Researcher: The target is the bacterial esterase YbfF: MTSPAPRSGAVSLACERFGEGPPLVFLHGLFGSGRNFRSIARAFAPRFTCFLVDLRNHGQSPHARPADYPAMAADLFALLDRQGLAAADLVGHSMAGKVAMYAALADPARVRRLAVLDIAPIRYRHDHRQLIDALLALELSTIRRRADADAALAAAVPDASLRAFLLQNLVFDAEGRAAWRVALAILREDMDRLLDFPLPNEDACFRGPALFLRGGRSAYVPAEAEHAIRRLFPRAEFATIADAGHWLHAERPEDVRRALASFLAHPRDRRSAG

The starting design is a 70-residue minibinder: MSEAELEREVRKQLYAFRWREDDAENEREKRELLEDIERYLRKIEASGSDSPEVKRLEREIREVYRDVAR

Folding the sequences together gives this model.
Amino acid sequence: MTSPAPRSGAVSLACERFGEGPPLVFLHGLFGSGRNFRSIARAFAPRFTCFLVDLRNHGQSPHARPADYPAMAADLFALLDRQGLAAADLVGHSMAGKVAMYAALADPARVRRLAVLDIAPIRYRHDHRQLIDALLALELSTIRRRADADAALAAAVPDASLRAFLLQNLVFDAEGRAAWRVALAILREDMDRLLDFPLPNEDACFRGPALFLRGGRSAYVPAEAEHAIRRLFPRAEFATIADAGHWLHAERPEDVRRALASFLAHPRDRRSAG
Amino acid sequence: MSEAELEREVRKQLYAFRWREDDAENEREKRELLEDIERYLRKIEASGSDSPEVKRLEREIREVYRDVAR
């Protein structure tokens, strides 16, 4: 029996759980879902209990306002509480890298180690609202299969990889009617909050191990962002996957697995041994 | 289409197939993905490309096919 929709504050997040060992939580980016990490997470199942989380407004999780980092971090803490977890390792991509960073800054005791995929704790200017508008412009009444949507979206979104990613959010009911599983209106409404990065307090700092893994073809973590990162995450390590763009876990999954495995197997012991 | 444009297109399609592999939950979706991969591999063959990068990407696409078919 699921409870009714939560009042203001935290919502009950859907997640997929597998493996055995210390908790390792994977957090997807904007327009994604926990499934985006399934193949990577399976590599860790022998040594970790893996959680593939659907953030609010995505996947099987509730749609709720606001879509901002304090609210999403609160959802994550509620999930940890429901799972009986005092702390966990967090892996977050893009928007969810910001969720993970915010959680680590807001309550460092709940985050053992932090891995952030291709994002920095800064304000970004690129406009994801254009993608939302493209999705909303689809005439869903004419869509019978995902392929129809792909063809219809091609002019507005020429990148085939991005189309396939976005269309993971298209679902079909028993009568074959298409609908968006992702809360497009809520995400559009709060896009300015998602582009920003609020601090939970003036003195926020996460002193635990942190990995900032970036794509070499991505502009998301420019050199000037490293100062902002080190101020908030003094133990930050940086690594680059030379031939990957922003969606590095889809573009170079083996390189991402290797970087995460190295970080999670011996996060600070490797540095102390050197 | 230039060889560089073909390489970029094939790479983006490989990434698209990977997204769909992670998302495919039922037999219909798996069958559709396998059919699309087969069609796309035929398209690559028809292009006549000798590019080492296109051939490498083609091998990765075949790996996705095998993983889905398993």
């Amino acid at each position: 029996m699921t409870s009714p929709a939560p009042r203001s504050g935290a919502v009950s997040l859907a997640c997929e759980r597998f493996g055995e060992g210390p908790p390792l939580v994977f957090l997807h980016g904007l327009f994604g879902s926990g499934r985006n990490f399934r193949s990577i997470a399976r590599a860790f199942a022998p040594r970790f209990t893996c959680f593939l989380v659907d953030l609010r407004n995505h996947g099987q999780s509730p749609h709720a306002r606001p879509a901002d980092y304090p609210a999403m971090a609160a959802d994550l803490f509620a999930l940890l509480d429901r799972q009986g977890l005092a702390a966990a390792d967090l892996v977050g991509h893009s928007m969810a890298g910001k969720v993970a960073m915010y959680a680590a800054l807001a309550d460092p005791a709940r985050v053992r180690r932090l891995a952030v995929l291709d994002i920095a704790p800064i304000r970004y200017r690129h406009d994801h609202r254009q993608l939302i508008d493209a999705l909303l412009a689809l005439e869903l009444s004419t869509i019978r299969r995902r392929a129809d949507a792909d063809a219809a979206l091609a002019a507005a979104v020429p990148d085939a990889s991005l189309r396939a990613f976005l269309l993971q959010n298209l679902v079909f009911d028993a009568e074959g009617r298409a609908a968006w599983r992702v809360a497009l209106a809520i995400l559009r409404e709060d896009m300015d909050r998602l582009l920003d990065f609020p601090l939970p307090n003036e003195d926020a700092c996460f002193r635990g191990p942190a990995l900032f893994l970036r794509g070499g073809r991505s502009a998301y973590v420019p050199a000037e962002a490293e100062h902002a990162i080190r101020r908030l995450f003094p133990r930050a390590e940086f690594a680059t996957i030379a031939d990957a763009g922003h969606w590095l876990h889809a573009e170079r999954p083996e390189d991402v697995r290797r970087a995460l495995a190295s970080f999670l197997a011996h996060p600070r012991d490797r540095r102390s041994a050197g | 289409m230039s060889e560089a444009e073909l390489e970029r297109e094939v790479r983006k399609q490989l990434y698209a197939f990977r997204w769909r592999e992670d998302d495919a939950e039922n037999e219909r979706e798996k069958r559709e993905l396998l059919e699309d991969i087969e069609r796309y591999l035929r398209k690559i063959e028809a292009s006549g490309s000798d590019s080492p990068e296109v051939k490498r990407l083609e091998r990765e696409i075949r790996e996705v096919y095998r993983d889905v078919a398993r």

How does it sit?

Modeller: Every structure and outcome here is a computed prediction, and none comes from an assay. The binder's first helix makes most of the contacts. Its W19 lies among target N36, S161, A164, F165, W247 and A250, and hydrogen-bonds to S161. Binder Y15 rests against target S161 and E251, while binder R18 hydrogen-bonds to the backbone of A250 and E251. Salt bridges join binder K12 to target D159, and binder D23 and E25 to target R35.

Researcher: Would K12D be worth keeping for binding?

Modeller: No, predicted binding declines. The lysine in the binder's first helix packs against target D159 and pairs with its charge. Aspartate gives up both contacts and sets one negative charge beside another, which probably explains the loss.

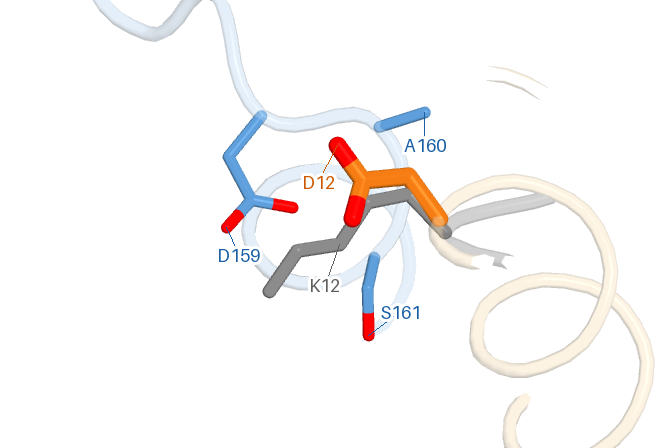
Binder K12D beside target D159, A160 and S161, with the old side chain gray, the new one orange and target residues blue. Only one of the repeated predictions is pictured each time, with dashes for its possible hydrogen bonds; the description keeps to bonds found in a majority of the models.

Researcher: Would a variant with R11Q, K12T and R20I outcompete the starting design?

Modeller: No, it is predicted to lose by a wide margin. These first-helix substitutions remove binder R11's like-charge approach to target R217, K12's salt bridge to D159 and R20's slight touch on A164. The variant has no reliable pose, so I cannot describe new contacts or single out a cause.

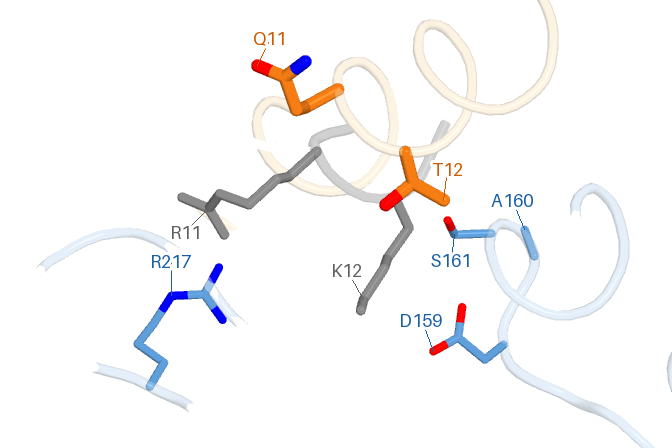
Binder K12T and R11Q with target D159, A160, S161 and R217.

Researcher: Does D67E gain or lose affinity?

Modeller: Neither, by prediction. This position in the binder's third helix makes no lasting target contact with either acid, so the starting design stays.

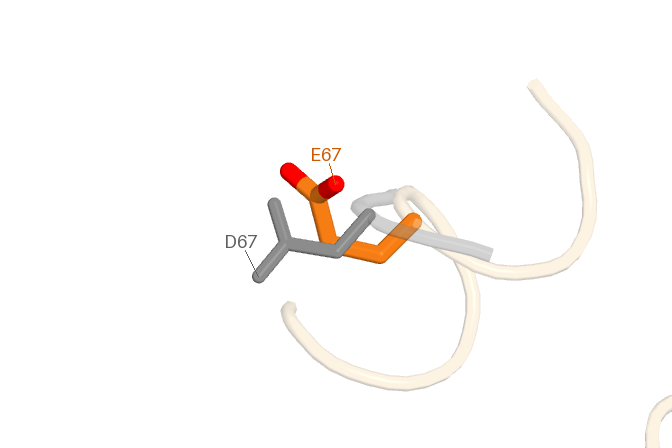
Binder D67E, with no target residue near enough to draw.

Researcher: Assess whether Y15D, A16T and E32R together damage binding.

Modeller: They do; predicted binding suffers badly. Originally, binder Y15 lies against target S161 and E251, A16 against A160, and second-helix E32 pairs with R145. The variant cannot be placed with confidence. Trading an aromatic ring for an acid beside E251 looks unfavorable, but any of the substitutions could contribute.

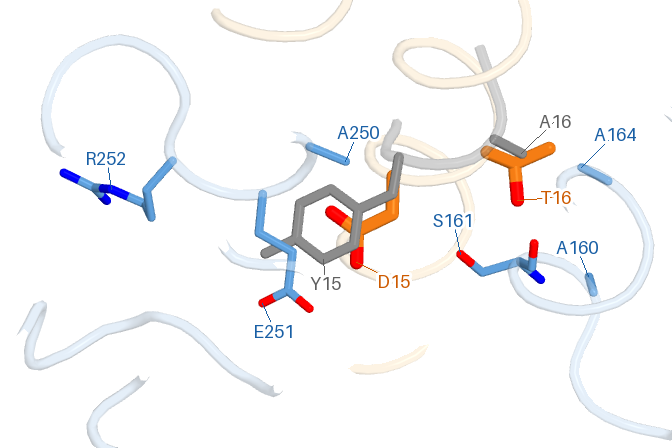
Binder Y15D and A16T near target A160, S161, A164 and E251.

Researcher: Choose a label for K12Q: beneficial, detrimental or neutral.

Modeller: Beneficial, as modelled, and it becomes the best design so far. Glutamine still packs against target D159, although the salt bridge is gone. Since aspartate fared worse here, I infer that this spot suits a side chain that reaches D159 without repelling it. The contacts do not explain why glutamine beats lysine.

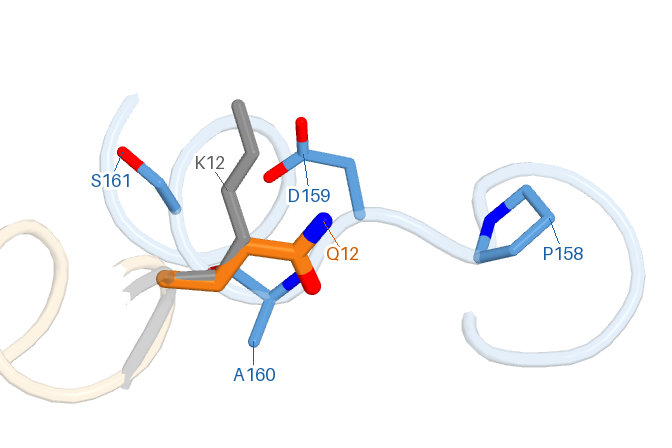
Binder K12Q beside target P158, D159, A160 and S161.

Researcher: On top of K12Q, is D23A worth adopting?

Modeller: Not especially; predicted binding barely changes, and it is left out. In the best design so far, binder D23, late in the first helix, pairs with target R146 and packs against Q168. Alanine loses the salt bridge but keeps the packing, and its backbone hydrogen-bonds to R35. Binder E25 gains a salt bridge to target R181 while some other contacts go, so the changes may cancel.

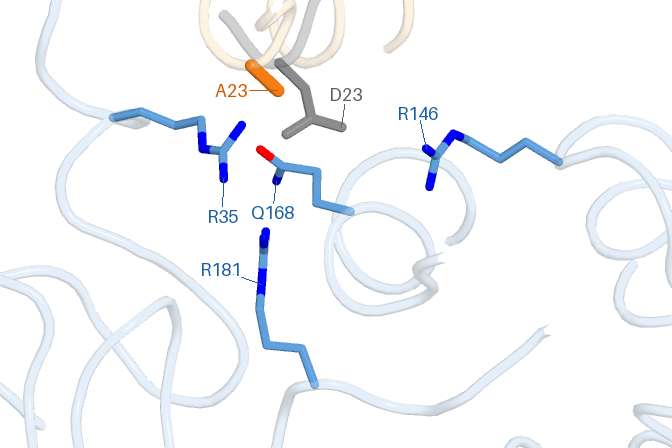
Binder D23A among target R35, R146, Q168 and R181.

Researcher: Would Q13N with D22N outcompete the best design so far?

Modeller: Plausibly yes; predicted binding improves, and both carry forward. Binder position 13 only grazes target A160 either way. At binder position 22, aspartate has a backbone hydrogen bond to target R38. Asparagine keeps it and adds hydrogen bonds to S39 and the backbone of N36 and S39. Its amide can donate hydrogen bonds where a carboxylate cannot, a likely advantage, though this round does not separate the substitutions. The gain comes despite the binder's second helix losing its salt bridges to target R145 and R146.

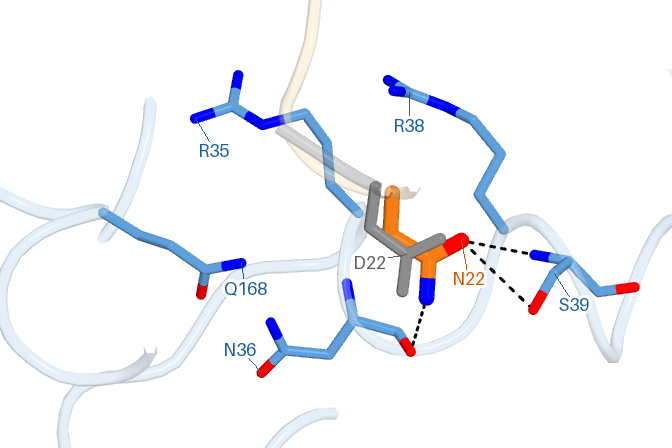
Binder D22N with target R35, N36, R38 and S39.

Researcher: Do E21M, D23A and E29Q together gain or lose affinity?

Modeller: They gain predicted affinity, making this the best design so far. Binder M21 brushes target R38, where glutamate had no steady contact. A23 gives up the aspartate's salt bridge, here to R35, and only lightly touches R35, R38 and Q168. Position 29 stays clear of the target. Binder R20 now packs against target R146, while N22 loses its bond to N36. These shifts offer no clear explanation, and D23A alone was neutral earlier, so the credit stays with the set.

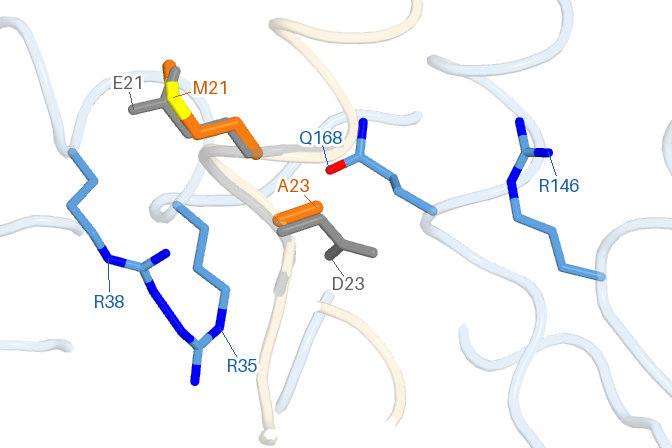
Binder D23A and E21M near target R35, R38, R146 and Q168.

Researcher: Assess whether Y15L harms binding.

Modeller: It does; predicted binding suffers. Leucine touches target S161 and E251 as tyrosine does, but binder W19, a helical turn away, stops packing against S161. The broad ring may fill this space better and help seat the tryptophan.

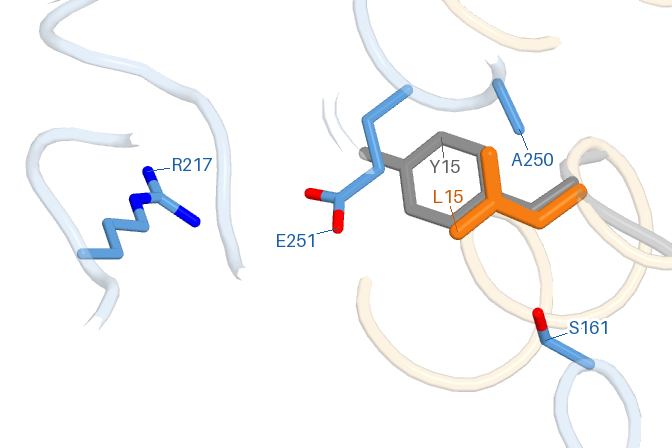
Binder Y15L with target S161, R217, A250 and E251.

Researcher: Is N22K beneficial, detrimental or neutral?

Modeller: Strongly detrimental in the prediction. Asparagine's hydrogen bonds to target R38 and S39 give way to lysine merely packing against N36. Binder W19 also loses packing on target S161 and H249, and binder Q12 loses a hydrogen bond it has by now formed to the A160 backbone. A long side chain seems a poor match for these close polar contacts, and its charge near target R35 and R38 may add to the cost.

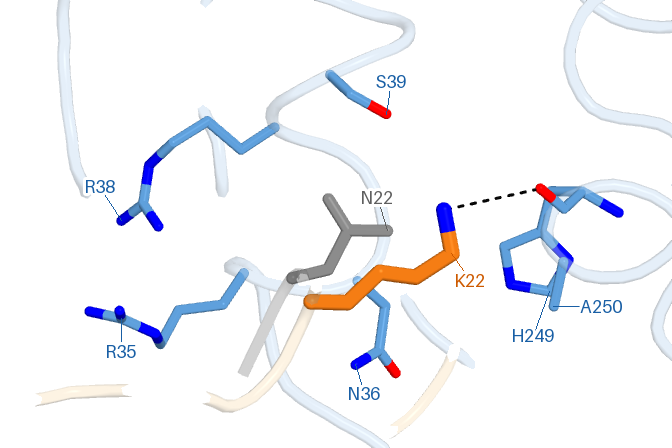
Binder N22K among target R35, N36, R38 and S39.

Researcher: Would R8K, K30E and D50E be worth keeping together?

Modeller: Not especially; modelled binding hardly moves, and they are dropped. These binder positions, in the first helix, second helix and a loop, have no steady target contact before or after. Binder E25 loses its salt bridge to target R35 without evident cost.

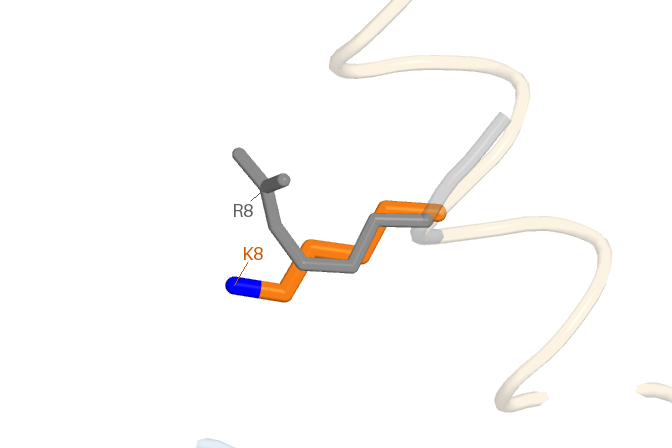
Binder R8K, with no target residue within drawing range.

Researcher: Would Y15H with R20P outcompete the best design so far?

Modeller: No, it is expected to fall far behind. Binder H15 keeps tyrosine's contact with target E251 but not S161, and P20 loses arginine's packing on R146. Binder W19 gains a hydrogen bond to the target's S161 backbone but stops packing on that residue. Proline lacks the backbone NH a helix needs and could distort the binder right beside W19, though the smaller ring at 15 may also matter.

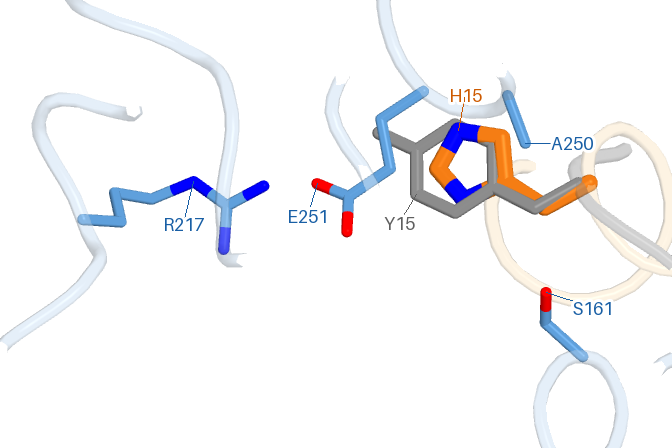
Binder Y15H near target S161, R217, A250 and E251.

Researcher: Does A16P with R20M gain or lose affinity?

Modeller: It loses a great deal of predicted affinity. Binder P16 presses against target S161 and A164, which alanine barely reaches. M20 keeps the packing on R146, sheds the like charge and adds A164. Yet binder Q12 loses its hold on target D159 and A160, and W19 its packing on S161. Proline may be disturbing the helix, so methionine cannot be judged separately.

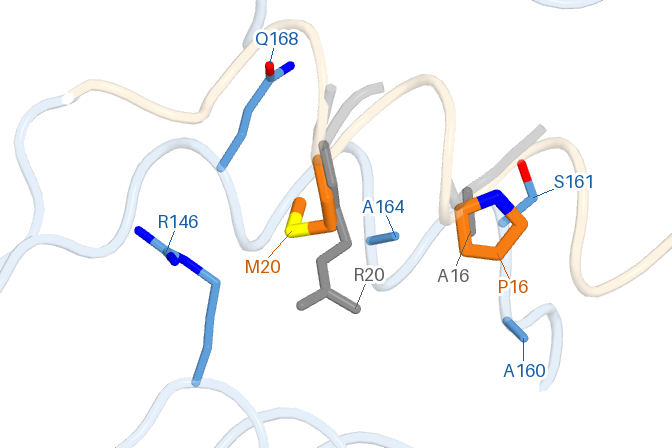
Binder R20M and A16P with target R146, A160, S161 and A164.

Researcher: Assess whether N13R with E25D damages binding.

Modeller: It does; computed binding weakens. Binder position 13 still only skims target A160. In the loop after the binder's first helix, E25 packs against target R35 and pairs with R35 and R181. The shorter aspartate pairs with R35 and R38 and loses that packing, while binder R20 leaves target R146. Glutamate's reach may matter, but N13R could share the blame.

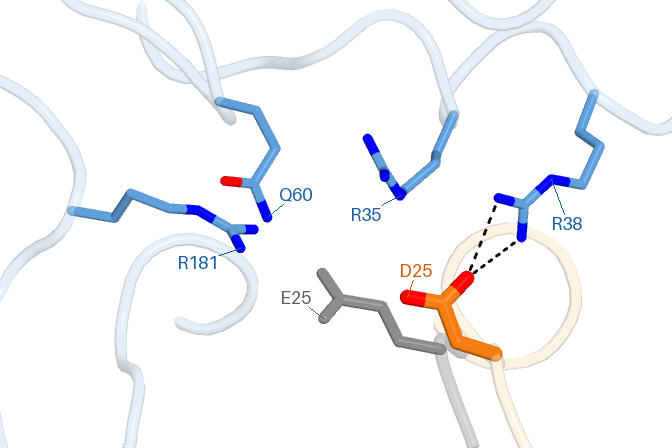
Binder E25D among target R35, R38, Q60 and R181.

Researcher: Which label fits R20G: beneficial, detrimental or neutral?

Modeller: Detrimental, according to the prediction. Binder R20 packs against target R146 despite their like charges, whereas glycine makes no steady contact. Binder N22 regains its bond to target N36, but W19 loses packing on S161. Lost packing and glycine's tendency to loosen helices may outweigh any relief from repulsion.

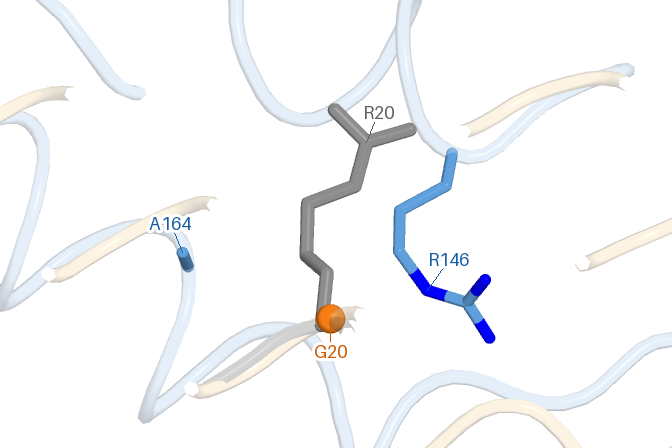
Binder R20G beside target R146 and A164.

Researcher: Would Q12F, N22M and R28Y be worth keeping together?

Modeller: No, predicted binding declines. Binder F12 still packs against target D159 but loses glutamine's hydrogen bond to A160. M22 exchanges the bonds to R38 and S39 for packing on N36 and A250. Second-helix Y28 grazes R145, where arginine had no steady contact. Losing the amides' hydrogen bonds is a plausible cause, though no substitution is isolated.

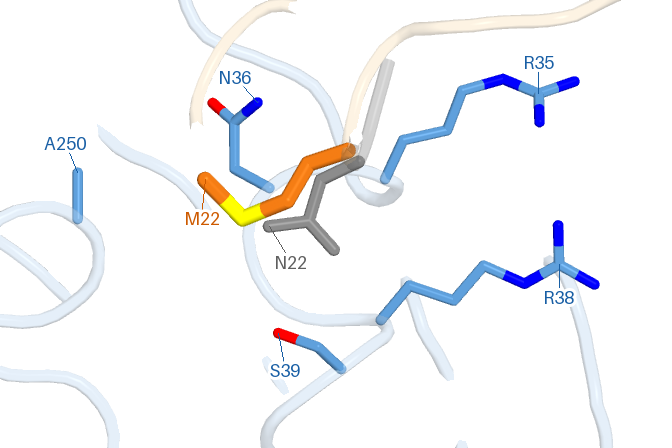
Binder N22M with target N36, R38, S39 and A250.

Researcher: Which design comes out best overall?

Modeller: The one from round eight, carrying K12Q, Q13N, E21M, D22N, D23A and E29Q. It is predicted to bind far better than the start, with a confidently modelled interface.

Its sequence is: MSEAELEREVRQNLYAFRWRMNAAENERQKRELLEDIERYLRKIEASGSDSPEVKRLEREIREVYRDVAR

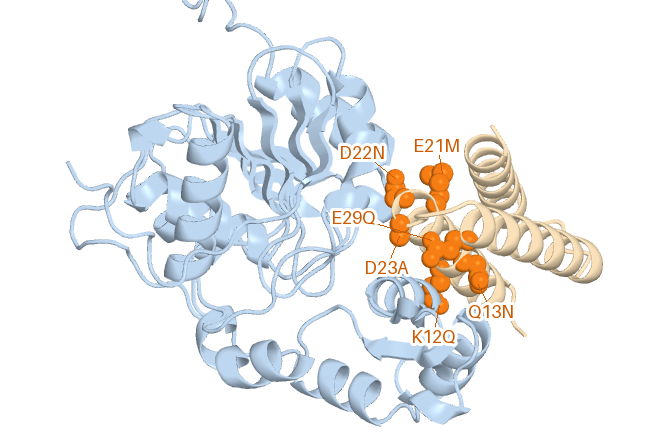
The final complex, with the target pale blue, the binder pale orange and side chains that differ from the start as orange spheres.

Researcher: What does this target want from a binder?

Modeller: The predictions favor an intact helix presenting W19 to the target surface around F165, W247 and A250, with R18 bonding to the target backbone. Neither was substituted, so their importance is inferred from contacts, though many weaker variants lose W19's packing on S161.

Around them, the predictions favor glutamine at binder position 12 against target D159 and A160, tyrosine at 15 against S161 and E251, and asparagine at 22 bonding to R38 and S39. More tentatively, they favor a long side chain at binder position 20 to reach target R146, and glutamate at 25 between R35 and R181.

They argue against an acid at 12, leucine at 15, glycine at 20, lysine at 22 and, probably, proline within this helix. Changes away from the interface offer little, and salt bridges at 12 and 23 appear dispensable.